Side-chain swaps in a minibinder for a GyrI-like protein

We start with a helical minibinder of 74 residues, set against a GyrI-like domain-containing protein from a Chloroflexota bacterium. Every structure and binding effect here is inferred by computation; none has been measured.

The target: MPEVVQLSNRRTAVMHAEASTDELPSTFERLFPAVFAALTEQGVSEMGHVTAVYHTMDANQMSLSAGIEIGDDVEPAEPLQLLELPACEAIKAEHYGPYDQLYQTHELVMGHLQEIGRTPAGGPIERYITDPEAEPDPSKWLTEIYLPLE

The starting binder: SELEKFILIAVEYLRQKGMGSGDLVAVTIKLVRLFKRESEKESPETLMEKGTEKLRDKVEDFEEFKRFIKEKMQ

The predicted pose of the binder on its target:
């Protein structure tokens, strides 16, 4: 069940892209390894969760960021960029299941947004919590979805 | 990097064998998480071997998969 929560400040090292809906999977397949490789080359050893942010959708074109959470003392350099989400309220939903079903949980978040009548402050965030390497059963994979609020 | 190249090659093999897009993203994240967790403890060669083995259950012809990886990595 979606709920409004308070989020602390978050820092993510990202690469940005524009993609159609059909191109989203291949875009993430390219970007997540590239972000990891860039952080490794820059000497960053402590990395947090893999994260995606969907900034805008206009017709079939989506502006997005793919990234890995980083600590306060990390300053990513090119080709990485810093994406910082300031402390805010957000609608949070937990998705248990394979990633191709994430759209269902996004629909619950949007429904809750409509119910509470708030204004979103940005696009939804996916935060991949469960390590698929450590948990082979996709039905147990936890993904957190956040929609920041004004 | 060799690990980035490995991930892209492994995912391409699975795509050619018909794995769906959501599962390919999951494999990508799986390998990224494995490598970021173990990169301080293991050589790239060992990590790629571990990554290959972790995908055994996703692959019908594992020897073909290993050959594909070897050929593409040069």
């Amino acid at each position: 069940m979606p709920e409004v929560v308070q989020l602390s400040n978050r820092r993510t090292a990202v690469m940005h892209a524009e993609a159609s809906t059909d191109e989203l999977p291949s875009t993430f397949e390219r970007l997540f390894p590239a972000v990891f490789a860039a952080l490794t080359e820059q000497g960053v050893s402590e990395m947090g969760h893999v994260t995606a942010v969907y900034h805008t959708m206009d017709a079939n074109q989506m502006s997005l960021s793919a990234g890995i959470e980083i600590g306060d003392d990390v300053e990513p350099a090119e080709p990485l960029q810093l994406l910082e989400l300031p402390a805010c309220e957000a609608i949070k939903a937990e998705h248990y299941g394979p990633y191709d079903q994430l759209y269902q949980t996004h629909e619950l978040v949007m429904g809750h947004l409509q119910e509470i009548g708030r204004t979103p402050a940005g696009g939804p965030i996916e935060r991949y919590i469960t390590d698929p390497e450590a948990e082979p059963d996709p039905s147990k994979w936890l993904t957190e979805i956040y929609l920041p609020l004004e | 990097s060799e690990l980035e190249k490995f991930i892209l090659i492994a995912v391409e093999y699975l795509r050619q064998k018909g794995m769906g897009s959501g599962d390919l993203v999951a494999v990508t994240i799986k390998l990224v998480r494995l490598f970021k967790r173990e990169s301080e403890k293991e050589s790239p060669e060992t990590l790629m071997e571990k990554g290959t083995e972790k995908l055994r259950d996703k692959v019908e012809d594992f020897e073909e998969f290993k050959r594909f990886i070897k050929e593409k990595m040069q």

The binder's second helix makes most of the contact, laying Val25, Ile29 and Val32 along a hydrophobic surface that includes target Phe28, Phe32, Phe36, Val50 and Tyr99. The first helix rests alongside, near target Pro33. Salt bridges flank this patch, from binder Arg15 to target Glu29 and from binder Arg37 to target Asp131 and Glu133. Each variant is built on, and compared with, the best design so far, which we call the incumbent.

The first variant makes two swaps in the binder, Ser1Asn and Glu40Thr. Ser1 grazes target Ala37, and Glu40 hydrogen-bonds to target Ser45. This variant is predicted to bind better and becomes the incumbent. Asn1 now rests against Ala37, while Thr40 hardly reaches Ser45, and binder Lys36 loses its hydrogen bond to the backbone of target Met47. With more lost than gained, the contacts don't readily explain the result.

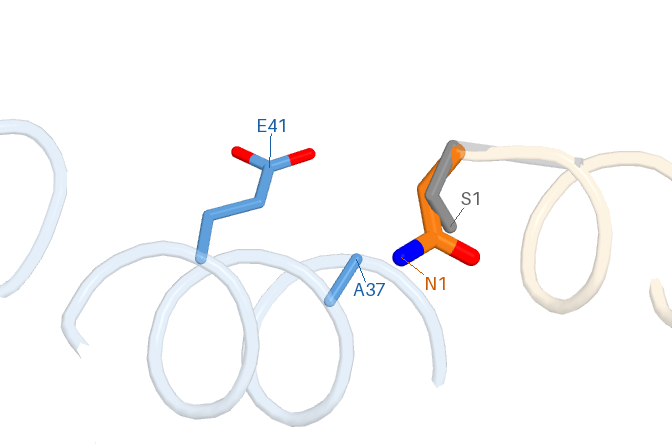
Ser1Asn near target Ala37 and Glu41, with the old side chain gray, the new one orange and the target's residues blue. Throughout, dashed lines are the polar contacts of just the one model drawn; the text goes by what most predictions agree on, which may be fewer bonds.

Carrying both swaps forward, we try Val11Glu and Phe35Tyr. Val11 lies against target Glu29, and Phe35 against target Phe36. Predicted binding is much weaker. Both new residues keep those partners, so the cause may be chemical: Glu11 brings one negative charge up to another, and Tyr35 adds a hydroxyl to a nonpolar contact.

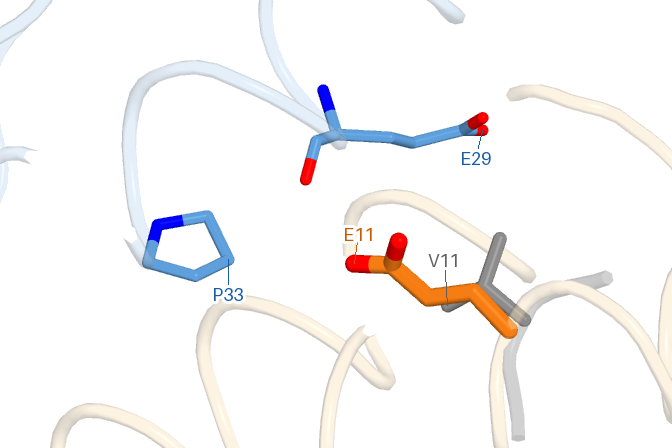
Val11Glu beside target Glu29 and Pro33.

Now take Thr28Leu with Ile29Phe, in the middle of the second helix. Thr28 touches target Glu29 and Pro33, while Ile29 sits among target Phe32, Val50, Tyr99 and Tyr128. The pair is expected to reduce affinity sharply. The binder can no longer be placed reliably, perhaps because this central surface has little room for extra bulk.

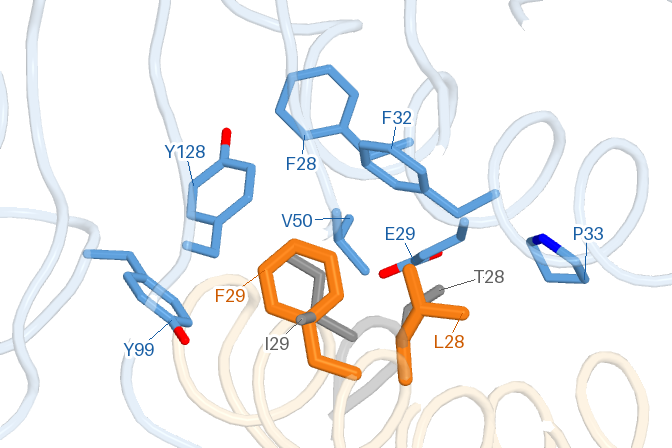
Thr28Leu and Ile29Phe among target Glu29, Phe32, Pro33, Val50, Tyr99 and Tyr128.

Thr28Trp revisits the threonine beside target Glu29 and Pro33, together with Lys36Trp. Lys36 lies along target Phe36 and Met47 and hydrogen-bonds to the backbone of target Gly48. The variant is predicted to bind far worse, and its position is uncertain. Either tryptophan could crowd the interface, and the lysine's hydrogen bond is probably forfeited.

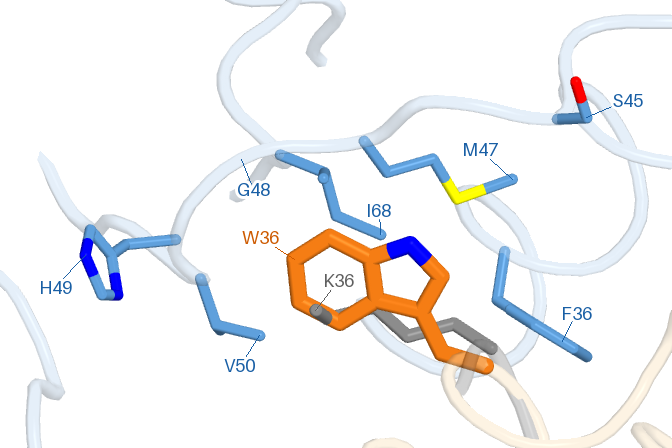
Lys36Trp with target Phe36, Met47 and Gly48.

Next come Asn1Met and Gly22Ile. Asn1 contacts target Ala37, and Gly22 only brushes target Tyr99 and Asp100. Together they are predicted to be strongly deleterious. Yet Met1 reaches target Phe36, Ala37 and Thr40, and Ile22 settles against Tyr99 and Asp100. These added contacts leave the result unexplained, a reminder that touching more of the target need not help.

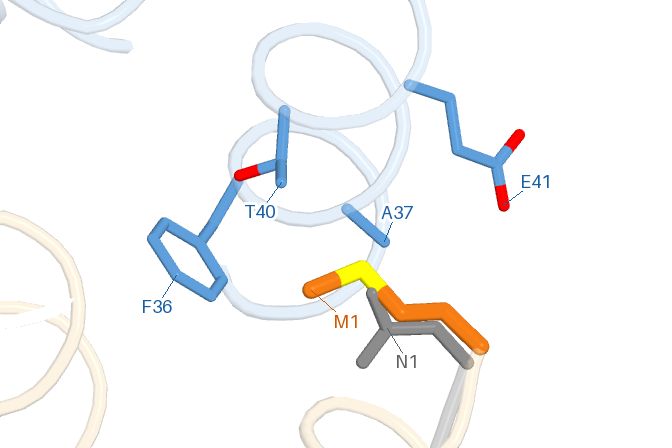
Asn1Met near target Phe36, Ala37, Thr40 and Glu41.

Ser21Asn and Phe35Ile change two well-separated sites on the second helix, where Ser21 meets target Pro25 and Phe35 meets target Phe36. Predicted binding is far weaker, with no dependable picture of the complex. Asparagine may be too large beside the proline, or isoleucine may be a poor substitute for an aromatic ring.

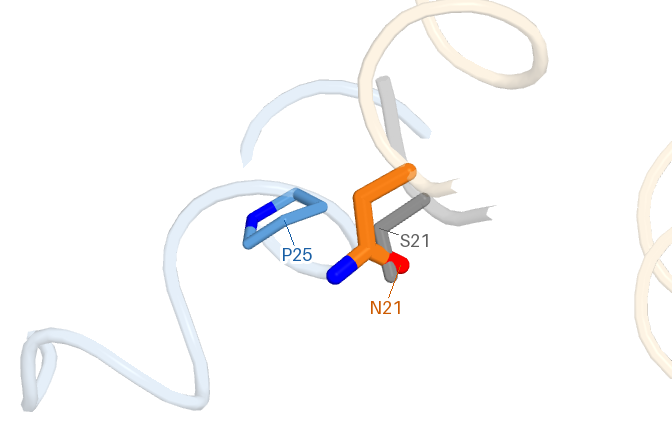
Ser21Asn beside target Pro25.

What about Asn1Ala with Arg15Tyr? Asn1 rests on target Ala37, and Arg15 forms the salt bridge with target Glu29. These swaps are expected to reduce affinity greatly. No trustworthy arrangement emerges, but tyrosine cannot supply arginine's positive charge, so the missing bridge is a plausible contributor.

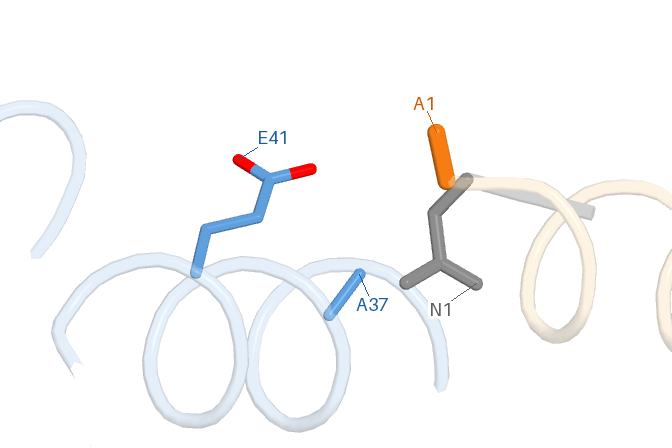
Asn1Ala with target Ala37 and Glu41.

We turn to Ala26Ile and Phe35Val. Ala26 tucks against target Tyr99 and Trp141, and Phe35 against target Phe36. This variant is predicted to bind much worse, and where it sits is unclear. Isoleucine may overfill a space suited to a methyl group, while valine may fall short of Phe36.

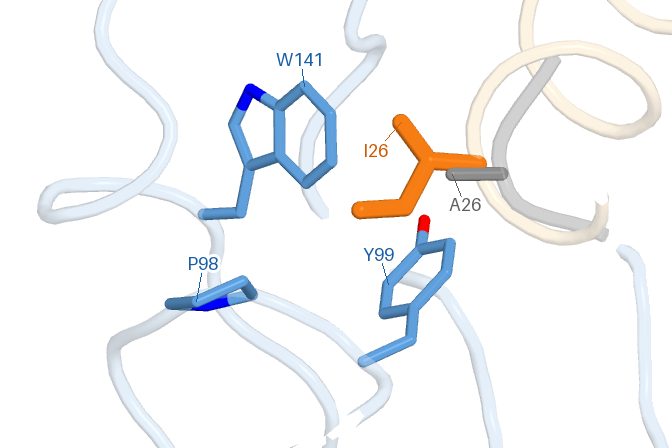
Ala26Ile near target Pro98, Tyr99 and Trp141, with the variant laid onto the earlier design's pose.

Leu24Tyr is paired with Arg37Lys. Leu24 just grazes target Glu29, and in the incumbent Arg37 forms a salt bridge with target Asp131. Predicted binding is weaker. Lys37 keeps the bridge and Tyr24 lies against Glu29, but binder Ser21 loses contact with target Pro25. The larger ring may nudge that end of the helix away, though the lysine could also matter.

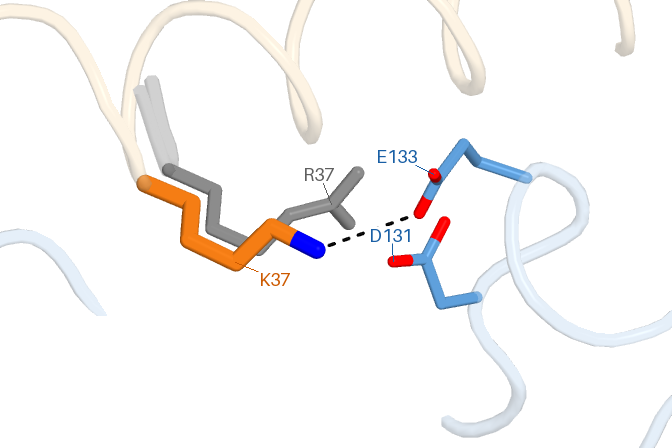
Arg37Lys with target Asp131 and Glu133.

Consider Val32Trp and Ser39Ile. Val32 nestles among target Phe32, Pro33 and Phe36, while Ser39 scarcely reaches Phe36. The combination is predicted to be highly deleterious. The modelled placement is unreliable, so we can only infer that tryptophan may be too big for the valine's niche.

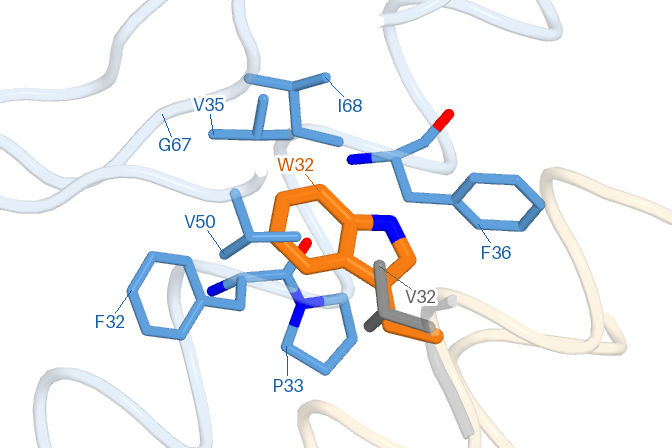
Val32Trp among target Phe32, Pro33, Phe36 and Val50, with the variant superimposed on the earlier design's pose.

Leu24Tyr returns, now with Ala26Tyr. The leucine lightly touches target Glu29, and the alanine faces target Tyr99 and Trp141. Predicted binding is much weaker, and no clear docking arrangement is found. Tyr24 appeared earlier in a milder loss, so suspicion falls on bulk at position 26, though neither swap is tested alone.

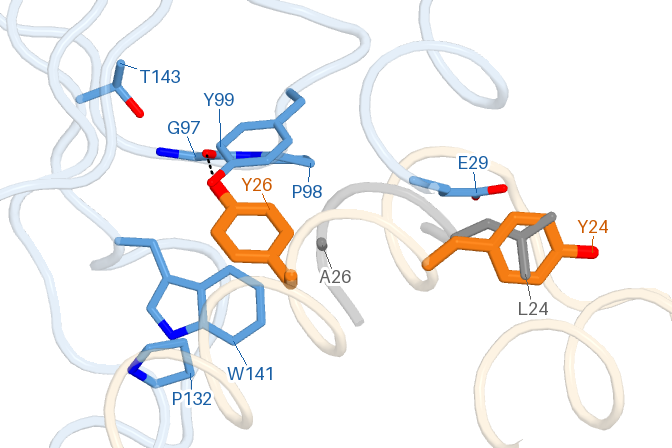
Leu24Tyr and Ala26Tyr with target Glu29, Tyr99 and Trp141.

Now we try Lys30His and Leu34Phe. Lys30 runs along target Pro132 and Glu133, and Leu34 skims Glu133. The pair is expected to enhance affinity, and both swaps join the incumbent. His30 keeps only the Pro132 contact, and Phe34 still just skims Glu133. A compact ring may suit position 30 better than a long, flexible chain, but the contacts offer no clear explanation.

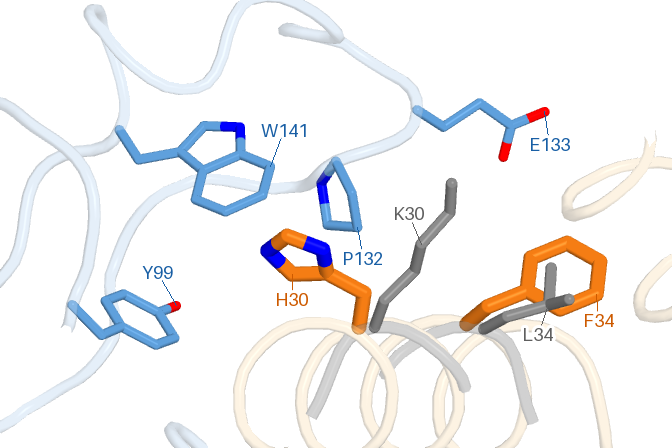
Lys30His and Leu34Phe near target Tyr99, Pro132, Glu133 and Trp141.

From there, Phe34Pro and Phe35Ile replace adjacent rings, one at the fringe of target Glu133 and the other against target Phe36. The variant is predicted to bind far worse. Pro34 meets target Met47, and Ile35 has no consistent partner. Elsewhere the binder gains contacts with target Phe36, Thr40 and Glu41 and loses others with target Phe28, Glu29 and Ala37. Proline may distort the helix, and losing Phe35 may help the binder slide.

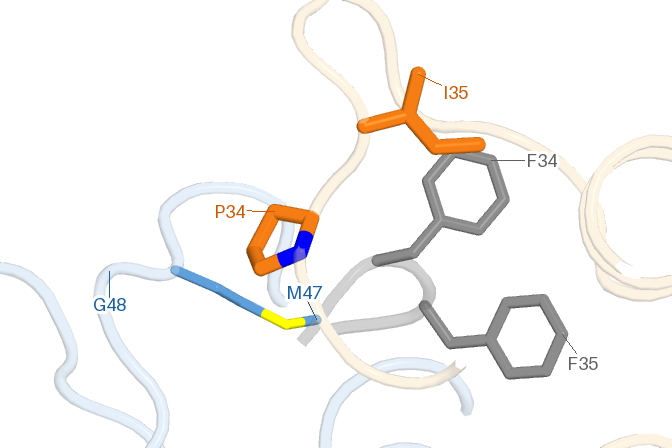
Phe34Pro and Phe35Ile near target Met47 and Gly48, with the old binder laid onto the new pose.

Ser21Phe and Leu24Phe sit early in the second helix, where Ser21 touches target Pro25 and Leu24 brushes target Glu29. They are expected to reduce affinity substantially. The complex cannot be modelled with confidence; as with earlier enlargements at these positions, crowding is a reasonable guess.

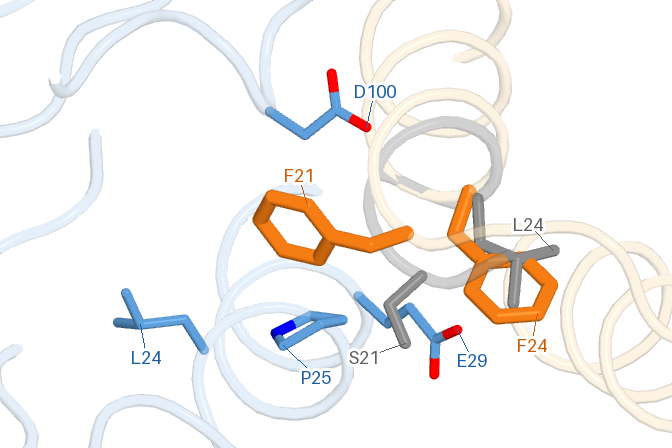
Binder swaps Ser21Phe and Leu24Phe with target Pro25, Glu29 and Asp100.

In the next variant, Leu3Tyr accompanies Arg37Val. Leu3 leans on target Phe36, and Arg37 now bridges to both target Asp131 and Glu133. Predicted binding is far weaker. Tyr3 keeps its partner, but Val37 makes no lasting contact. Losing the positive charge beside two acids is the likely cost, consistent with the milder loss in the variant carrying Lys37.

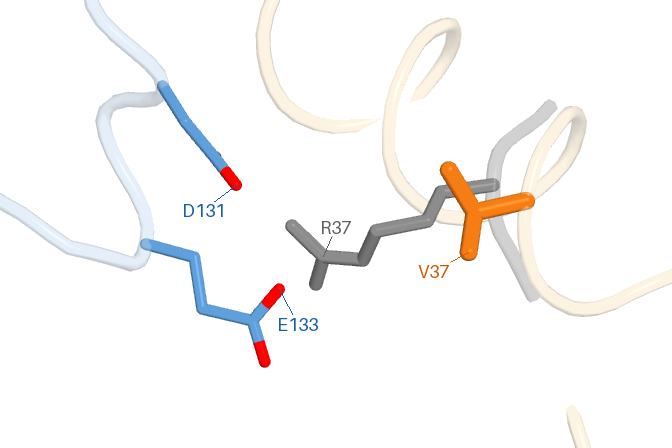
Arg37Val beside target Asp131 and Glu133.

Then we have Leu8Glu and His30Arg. Leu8 lies at the margin of target Glu29, Arg30 and Pro33, and His30 rests on target Pro132. These swaps are predicted to be strongly deleterious. The new arginine keeps the Pro132 contact, while Glu8 has no stable partner. A charge at position 8 might disturb the binder's own packing, or arginine might fit less well than histidine.

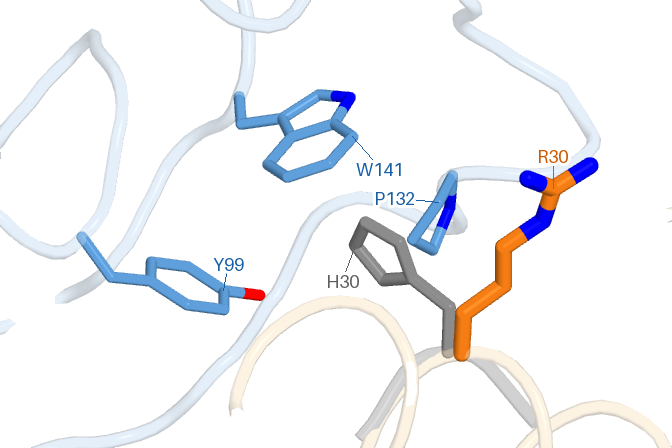
His30Arg with target Tyr99, Pro132 and Trp141.

Now take Arg33Leu with Ser39His. Arg33 hydrogen-bonds to the backbone of target Tyr128 and Thr130 and lies against target Asp131, while Ser39 has no regular contact. This variant is predicted to bind better and becomes the incumbent. Leu33 sits on target Val50 and Tyr128. His39 reaches target Phe36, Thr40, Ser45 and Met47, hydrogen-bonding to the Ser45 backbone.

Binder Asn1 and His30 also gain hydrogen bonds, to target Thr40 and Tyr99 respectively, while binder Val11, Ile29 and His30 let go of target Glu29, Val50 and Pro132. The new hydrophobic contact and the wider footprint may outweigh the arginine's lost bonds, but we cannot divide the credit between the swaps.

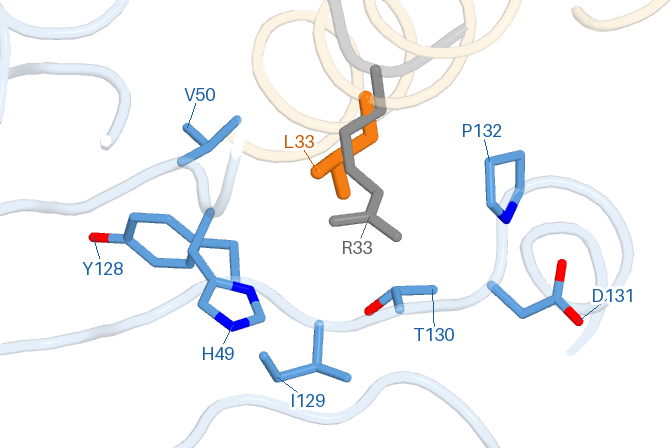
Arg33Leu among target Val50, Tyr128, Thr130 and Asp131.

That variant is the best overall. It carries Ser1Asn, Lys30His, Arg33Leu, Leu34Phe, Ser39His and Glu40Thr, its interface is modelled with confidence, and it is predicted to bind far better than the starting design.

The final binder: NELEKFILIAVEYLRQKGMGSGDLVAVTIHLVLFFKREHTKESPETLMEKGTEKLRDKVEDFEEFKRFIKEKMQ

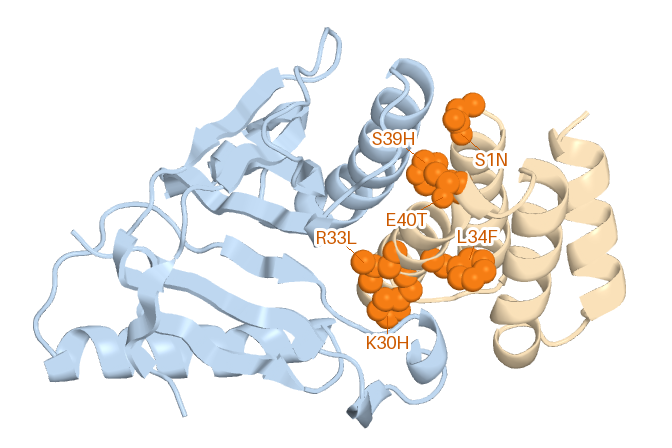
The whole final complex, with the target pale blue, the binder pale orange and the side chains that differ from the start as orange spheres.

So what does this target want? The predictions favor a helix with small to medium side chains along its central face: binder Ala26 against target Tyr99 and Trp141, and binder Thr28, Ile29, Val32 and Leu33 across target Phe32, Pro33, Val50 and Tyr128. Around target Phe36 and Met47, they favor the binder's aromatic Phe35, with Lys36 and His39 supplying both packing and hydrogen bonds to the target backbone. They also favor binder His30 near target Tyr99, a polar Asn1 at the binder's tip, and arginines at binder positions 15 and 37 facing target Glu29, Asp131 and Glu133.

Because the swaps came in pairs, each single-position lesson is tentative. Still, the predictions argue against enlarging binder positions 21, 24, 26, 28, 29 and 32, putting acids near target Glu29, placing proline in the main helix, or giving up Phe35 or the flanking arginines. They favor a snug hydrophobic center, with hydrogen bonds and matched charges around its rim.